The target is the serine aminopeptidase S33 domain-containing protein of Aphanomyces astaci.

Target sequence, possibly a single domain: MAAFHQLPFTKFARSTGQHIAYSKLDPSVASTSASRTFVCVADLGEIRYTYRFLAPLLAQAGHTAYMVDLRGMGDSSSRYSSYSVESCTEDIDALVESIASPVA

Starting nanobody, numbered sequentially along the chain: QVQLQESGGGLVQAGGSLRLSCTTSGLTSSIFMLSWFRQAPGEEREFVGAILPAQGYSDYADSVKGRFTISRDNAKNTFYLQMNSLKTEDTAVYYCAAFLDSRSSVVLPRFYWGQGTQVTVSS

Computed backbone of the complex, before any changes:
Amino acid sequence: MAAFHQLPFTKFARSTGQHIAYSKLDPSVASTSASRTFVCVADLGEIRYTYRFLAPLLAQAGHTAYMVDLRGMGDSSSRYSSYSVESCTEDIDALVESIASPVA
Amino acid sequence: QVQLQESGGGLVQAGGSLRLSCTTSGLTSSIFMLSWFRQAPGEEREFVGAILPAQGYSDYADSVKGRFTISRDNAKNTFYLQMNSLKTEDTAVYYCAAFLDSRSSVVLPRFYWGQGTQVTVSS
Repeated sequence: MAAFHQLPFTKFARSTGQHIAYSKLDPSVASTSASRTFVCVADLGEIRYTYRFLAPLLAQAGHTAYMVDLRGMGDSSSRYSSYSVESCTEDIDALVESIASPVA
Repeated sequence: QVQLQESGGGLVQAGGSLRLSCTTSGLTSSIFMLSWFRQAPGEEREFVGAILPAQGYSDYADSVKGRFTISRDNAKNTFYLQMNSLKTEDTAVYYCAAFLDSRSSVVLPRFYWGQGTQVTVSS
């Protein structure tokens, strides 16, 4: 990343050839019973800079943080048949389920 | 309903100090993170600093490190931004923003924002 300030991302498959991109920040200190997992979604109308800065602070405090691009945004696929609030919510719900039940 | 209200802005000479307040009300749980941002006319909103009150972690933008400090009153309903050694480039509308703690192990944070308070630093 010497010349560019891009975050690496992971693809979370949603449909054939379509994905939601996210970047996972692991805690930089040992997790505790108070540690949380934060799923930070670039809110429509929110400042993108807010999540990119605050997520690292969460990681420094012992939390896990996911920075997620909604469908059609950033590194997420843009060839979906729907961009409704309901469809975007389904993407986030699916990702949250995957995080909460990783072994299943 | 959750509300944040900034106060304490005003006109101050360069080199001076000012303390902003962010009063919280209507909280449904404790403040997990409180942040300050600022915005000068024609510019994008800029991060100033943030604190995780229960954990004691904080961080600040490089442009304000060593000059600005976030703190909280004993009643835990008001946060402060202490601004020292003010410079003309610190002139902006200052906003506080916060998200609340959750009992869930997986959290989707949502920020609540104040309306802002004007700080003007004259040379």

All structures and effects here come from computational prediction, not measurement, and may not reflect real binding.

## Mutant 1: S58I + S102E

The binder's Ser58, in CDR2, only grazes target Leu57, while Ser102, in CDR3, hydrogen-bonds through its backbone to target Arg36. The thing to know about S58I + S102E is that it leaves the predicted interaction about the same. Ile58 finds no stable partner and Glu102 merely brushes Arg36, suggesting that both positions are peripheral. The starting nanobody remains the working design.

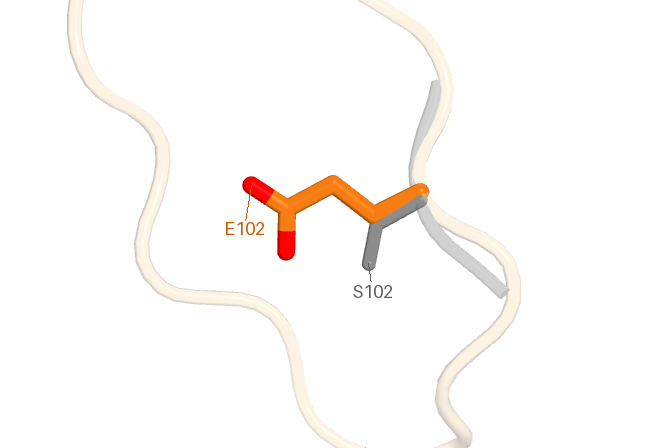
S102E, with no target residue near enough to draw; close-ups show old side chains in gray, new ones in orange and target residues in blue. Each close-up shows one of several predicted models, with close polar atoms joined by dashes; the text counts only contacts that most of the models share.

## Mutant 2: Y57W + S58P + F99Y

In CDR2, Tyr57 rests on the target's helical Gln60 and Ala61, and Ser58 grazes target Leu57. In CDR3, Phe99 lies against target Phe38. Incorporating Y57W + S58P + F99Y is expected to reduce affinity. The mutant has no reliable modelled pose, so contacts cannot explain the loss, though proline may strain the CDR2 backbone. The mutations are dropped.

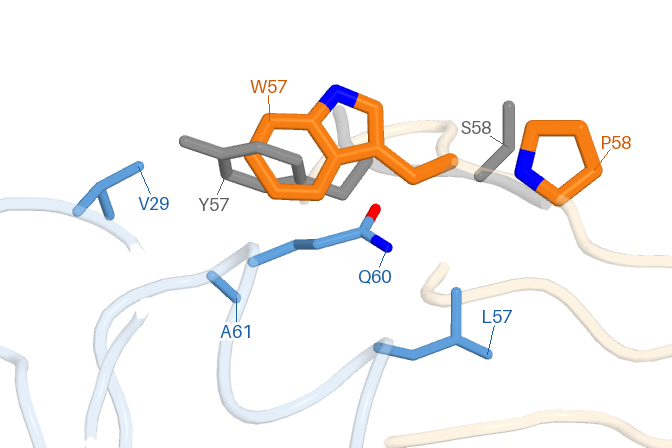
Y57W and S58P with target Leu57, Gln60 and Ala61.

## Mutant 3: S35R + L52N + V107H

Ser35 in CDR1 skims target Leu54, and Leu52 in CDR2 meets target Leu57. Val107 in CDR3 contacts target Arg36 and Phe38 and pairs its backbone with Thr37 and Val39 of the target's strand. With S35R + L52N + V107H in place, the binder is predicted to fall far below the working design. Its placement is uncertain, but putting polar side chains against a largely hydrophobic surface is a plausible cause. None is kept.

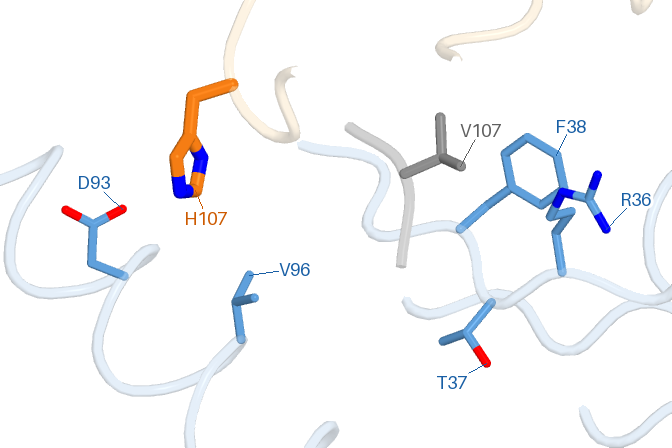
V107H, overlaid on the working design's pose, with target Arg36, Thr37, Phe38, Asp93 and Val96.

## Mutant 4: Y57S + S102E

The ring of Tyr57 covers target Gln60 and Ala61, and the Ser102 backbone bonds to target Arg36. For Y57S + S102E, predicted binding is steady. Ser57 only skims target Leu57, so the ring seems dispensable here. Glu102 retains the backbone bond, which needs no particular side chain. The working design stays as it is.

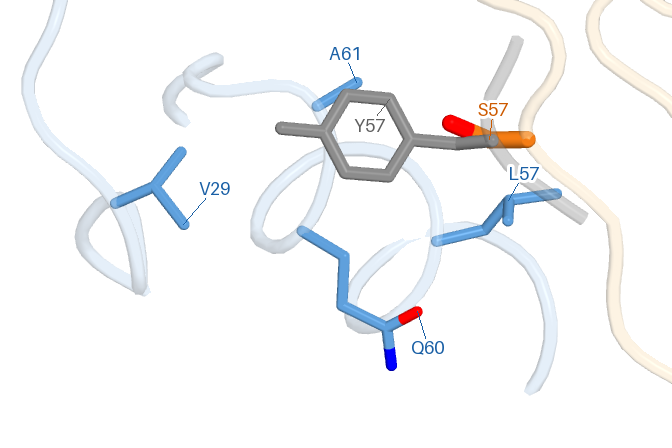
Y57S with target Leu57, Gln60 and Ala61.

## Mutant 5: V106I + F111L

In CDR3, Val106 touches the target's helical Val96, and Phe111 sits against target Thr50, Tyr51 and Leu54. The thing to know about V106I + F111L is that it strengthens the modelled interaction. The longer Ile106 reaches target Ile99 and Ala100, Leu111 keeps the same partners with less bulk, and binder Phe99 picks up target Leu58. A better hydrophobic fit is the likely reason, though either mutation could be responsible. This becomes the working design.

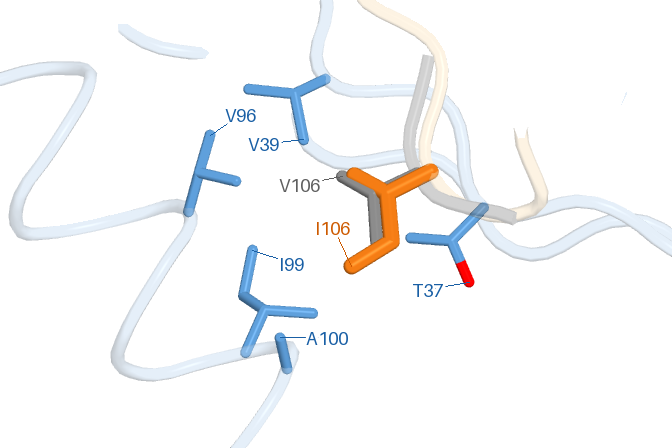
V106I with target Thr37, Val39, Val96, Ile99 and Ala100.

## Mutant 6: S35P + I51V + L111Y

Ser35 lightly touches target Leu54, Ile51 in CDR2 has no lasting target contact, and Leu111 meets target Thr50, Tyr51 and Leu54. Incorporating S35P + I51V + L111Y lowers expected affinity. Pro35 settles against Leu54 and Val51 stays clear of the target, but Tyr111 loses Thr50 and binder Leu108 loses target Val39. The larger ring may shift CDR3, or proline may disturb the nanobody's fold. The mutant is set aside.

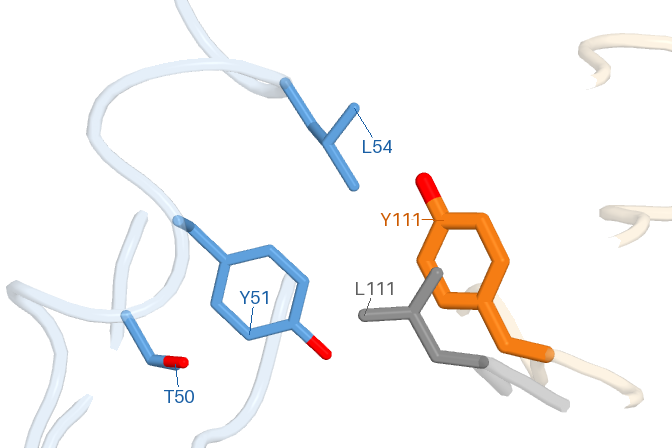
L111Y with target Thr50, Tyr51 and Leu54.

## Mutant 7: S58T + I106V + L111F

Ser58 now has no consistent contact, Ile106 lies on target Ile99 and Ala100, and Leu111 on target Thr50, Tyr51 and Leu54. With S58T + I106V + L111F in place, the binder is predicted to underperform the working design by a wide margin.

Thr58 grazes target Leu57, Val106 meets target Val96 and Ala100, and Phe111 holds only Tyr51. Binder Met33 loses target Leu58, and binder Gln55 loses its hydrogen bonds to target Ala61 and His63. Undoing the mutations of mutant 5 probably loosens the fit, although Thr58 may contribute. Ile106 and Leu111 stay.

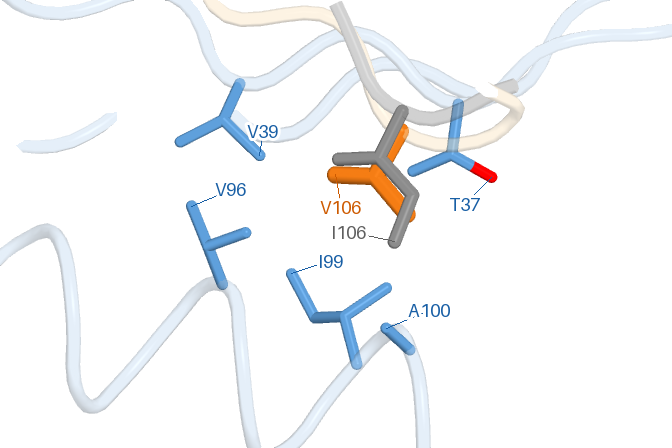
I106V with target Thr37, Val39, Val96, Ile99 and Ala100.

## Mutant 8: M33F + P109A

Met33 in CDR1 spans the target's helical Leu54, Leu57 and Leu58, while Pro109 in CDR3 rests on target Phe38 and Cys40. For M33F + P109A, computed binding is lower. Ala109 keeps Cys40 and, having the backbone NH that proline lacks, bonds to target Val39. However, Phe33 reaches only Leu54, and binder Gln55 loses its hydrogen bonds. A rigid ring may follow the leucine patch less well than flexible methionine. Neither mutation carries forward.

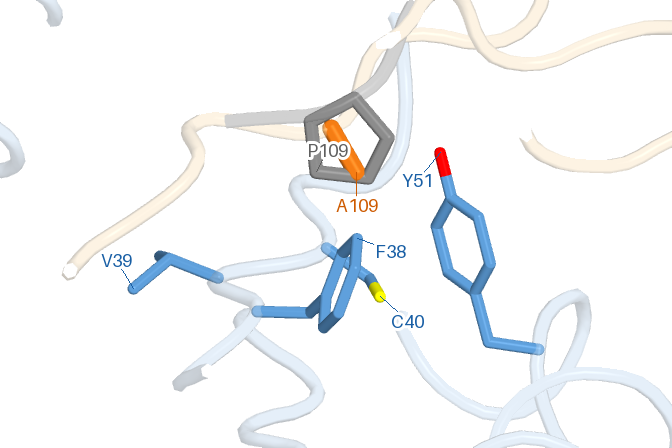
P109A with target Phe38, Val39, Cys40 and Tyr51.

## Mutant 9: F32V + F99I + D101S

Phe32 in CDR1 contacts target Phe38, Leu58 and His63. In CDR3, Phe99 shares the first two partners, and Asp101 forms a salt bridge with target Arg36. The thing to know about F32V + F99I + D101S is that it is predicted to strengthen the interaction.

Val32 and Ile99 touch only Phe38, and Ser101 gives up the salt bridge. Binder Gln55 trades its hydrogen bonds for packing against target Ala61, and binder Leu108 gains target Ile92. These contacts do not readily explain the gain, though removing two rings may relieve crowding around Phe38. All three mutations join the working design.

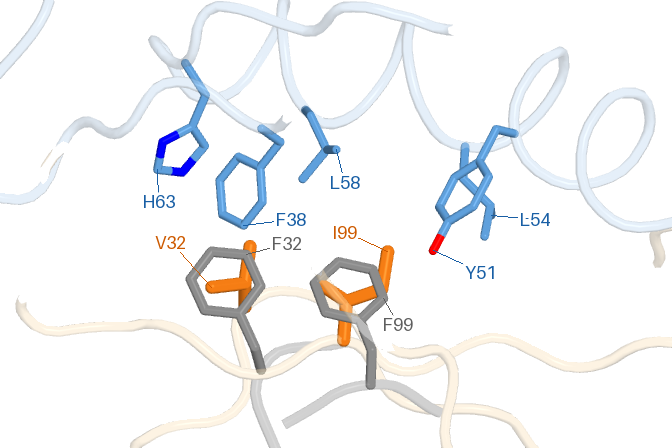
F32V and F99I with target Phe38, Tyr51, Leu54, Leu58 and His63.

## Mutant 10: M33F + P109A

In this background Met33 still spans target Leu54, Leu57 and Leu58, and Pro109 touches target Phe38, Cys40 and Tyr51. Incorporating M33F + P109A is again expected to reduce affinity. Ala109 exchanges Tyr51 for the backbone bond to target Val39, Phe33 misses Leu58, and binder Phe37 and Leu111 both lose target Thr50. Poorer coverage of the leucine patch is a likely cause in both backgrounds. The pair is dropped.

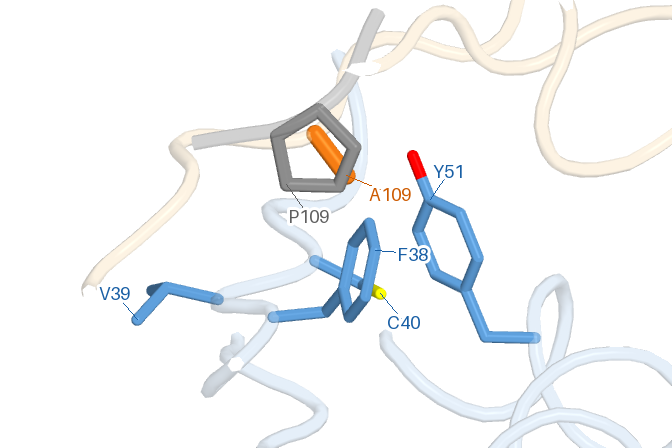
P109A with target Phe38, Val39, Cys40 and Tyr51.

## Mutant 11: Y57H + R103Y + P109D

Tyr57 now both leans on and hydrogen-bonds to target Gln60. Arg103 in CDR3 brushes target Arg36, and Pro109 sits among target Phe38, Cys40 and Tyr51. With Y57H + R103Y + P109D in place, the modelled binder underperforms the working design. His57 and Tyr103 make only glancing contacts. Asp109 bonds to the backbone of target Val39 but loses all of proline's packing, and its charge probably suits this nonpolar site poorly. None is adopted.

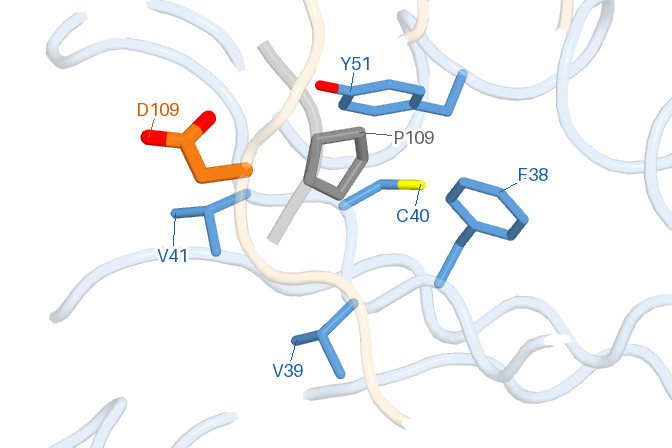
P109D with target Phe38, Val39, Cys40, Val41 and Tyr51.

## Mutant 12: S105R + P109A

Ser105 in CDR3 pairs its backbone with target Thr37, and Pro109 contacts target Phe38, Cys40 and Tyr51. For S105R + P109A, expected binding is essentially unchanged. Arg105 preserves the pairing, while Ala109 keeps Phe38 and Cys40 and swaps Tyr51 for the bond to target Val39. Alanine thus seems tolerated, which points to M33F as the likelier liability in mutants 8 and 10. The working design is retained.

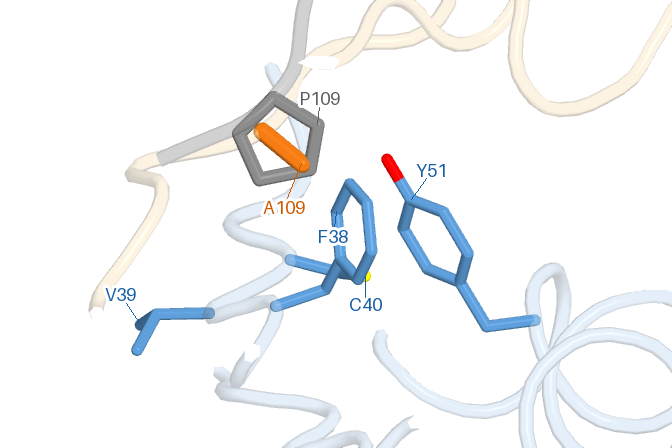
P109A with target Phe38, Val39, Cys40 and Tyr51.

## Mutant 13: S102G + S105R + L108V

Ser102 and Ser105 make backbone bonds to target Arg36 and Thr37, respectively, and Leu108 in CDR3 bridges target Val39 and Ile92. The thing to know about S102G + S105R + L108V is that it leaves the computed interaction much as it is. Gly102 only skims Arg36, Arg105 keeps its bond, and the shorter Val108 holds just Ile92. A new contact between binder Ile106 and Thr37 may offset these losses. Nothing carries forward.

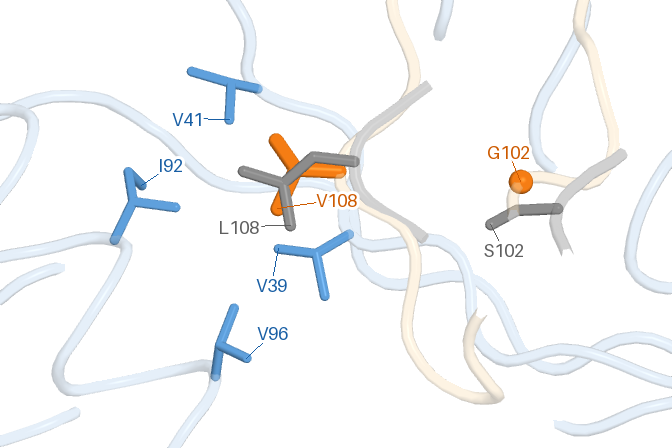
L108V and S102G with target Val39, Val41, Ile92 and Val96.

## Mutant 14: S102W + P109L

Ser102 offers its backbone to target Arg36, and Pro109 fits against target Phe38, Cys40 and Tyr51. Incorporating S102W + P109L sharply reduces predicted affinity. Leu109 keeps Phe38 and Cys40 and pairs with the backbone of target Val39 and Val41, but Trp102 leaves Arg36 for Val41. In CDR2, Leu52 and Gln55 lose target Leu57 and Ala61. The added bulk seems to reposition the binder at a cost that extra hydrogen bonds cannot repay. Both mutations are discarded.

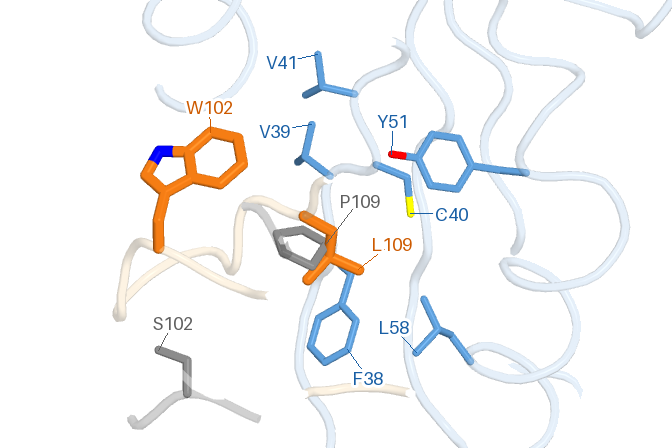
P109L and S102W with target Phe38, Val39, Cys40, Val41, Tyr51 and Leu58.

## Mutant 15: L108I + P109A

Leu108 touches target Val39 and Ile92, and Pro109 touches target Phe38, Cys40 and Tyr51. With L108I + P109A in place, the binder is predicted to outbind the working design.

Ile108 lies against the target's helical Ile92 and Val96, while Ala109 touches Cys40 and pairs its backbone with target Val39 and Val41. Binder Ile99 gains target Leu54 and Ile106 gains target Thr37, although contacts with target Thr50 disappear. Isoleucine favors an extended backbone and alanine frees an NH, so together they probably lengthen the strand pairing without crowding it. This becomes the working design.

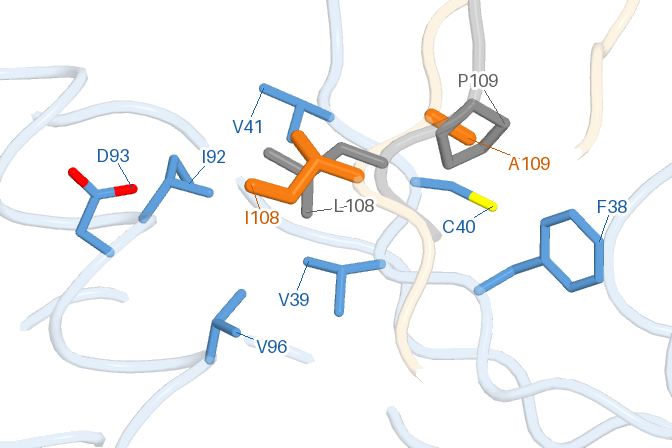
P109A and L108I with target Val39, Cys40, Val41, Ile92 and Val96.

## Mutant 16: S35M + S105L + L111W

Ser35 grazes target Leu54, Ser105 pairs with target Thr37, and Leu111 sits on target Tyr51 and Leu54. For S35M + S105L + L111W, predicted binding is far lower. Met35 finds no stable partner, Leu105 adds contact with target Arg36, and Trp111 keeps leucine's partners. Elsewhere, binder Ala109 loses its bond to target Val41, and binder Phe47 and Asp59 lose target Leu54 and Leu57, respectively. Bulk at 35 or 111 may wedge the surfaces apart. The mutant is not kept.

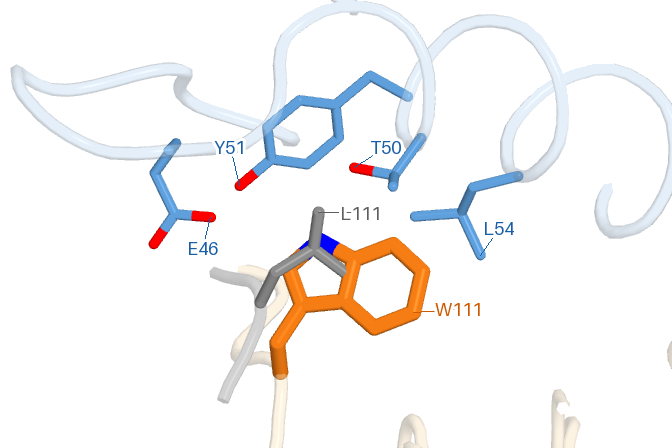
L111W with target Glu46, Thr50, Tyr51 and Leu54.

## What the predictions favor

The best design overall is mutant 15, which carries F32V + F99I + D101S + V106I + L108I + P109A + F111L and is predicted to bind far better than the starting nanobody, with a confidently modelled interface.

Final sequence: QVQLQESGGGLVQAGGSLRLSCTTSGLTSSIVMLSWFRQAPGEEREFVGAILPAQGYSDYADSVKGRFTISRDNAKNTFYLQMNSLKTEDTAVYYCAAILSSRSSIVIARLYWGQGTQVTVSS

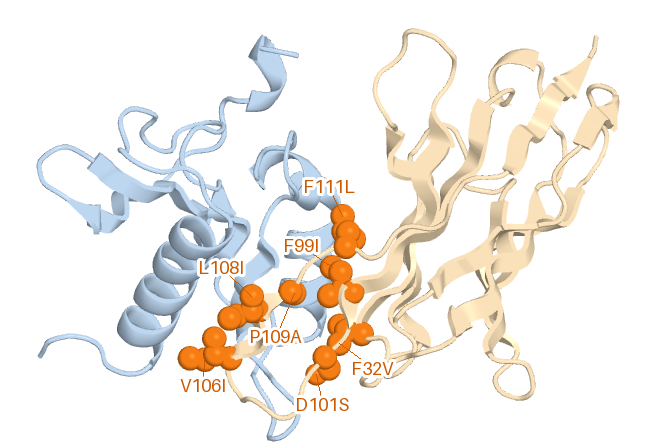
The final complex, with the target pale blue, the binder pale orange and side chains that differ from the start as orange spheres.

The predictions favor a CDR3 whose backbone, at 105, 107 and 109, pairs with the target's strand at Thr37, Val39 and Val41. Branched hydrophobic side chains fill in around it: Ile106 and Ile108 face the target helix running from Ile92 to Ala100, and Val107 faces target Phe38. Position 109 suits a small nonpolar residue with a free NH. Nearby, binder Arg110 forms a salt bridge with target Asp43.

Around target Phe38 and the helix bearing Tyr51, Leu54, Leu57 and Leu58, the favored side chains are aliphatic: binder Val32, Met33, Leu52, Ile99 and Leu111, supported by framework Phe37 and Phe47. Positions 57, 102 and 105 accept some polar substitutions with little predicted effect.

Since every mutant combines mutations, individual preferences remain inferences. The predictions argue against aromatic rings at 33 and 111, replacing the small Ser35, charge or bulk at 109, tryptophan at 102, and polar residues at 52 and 107.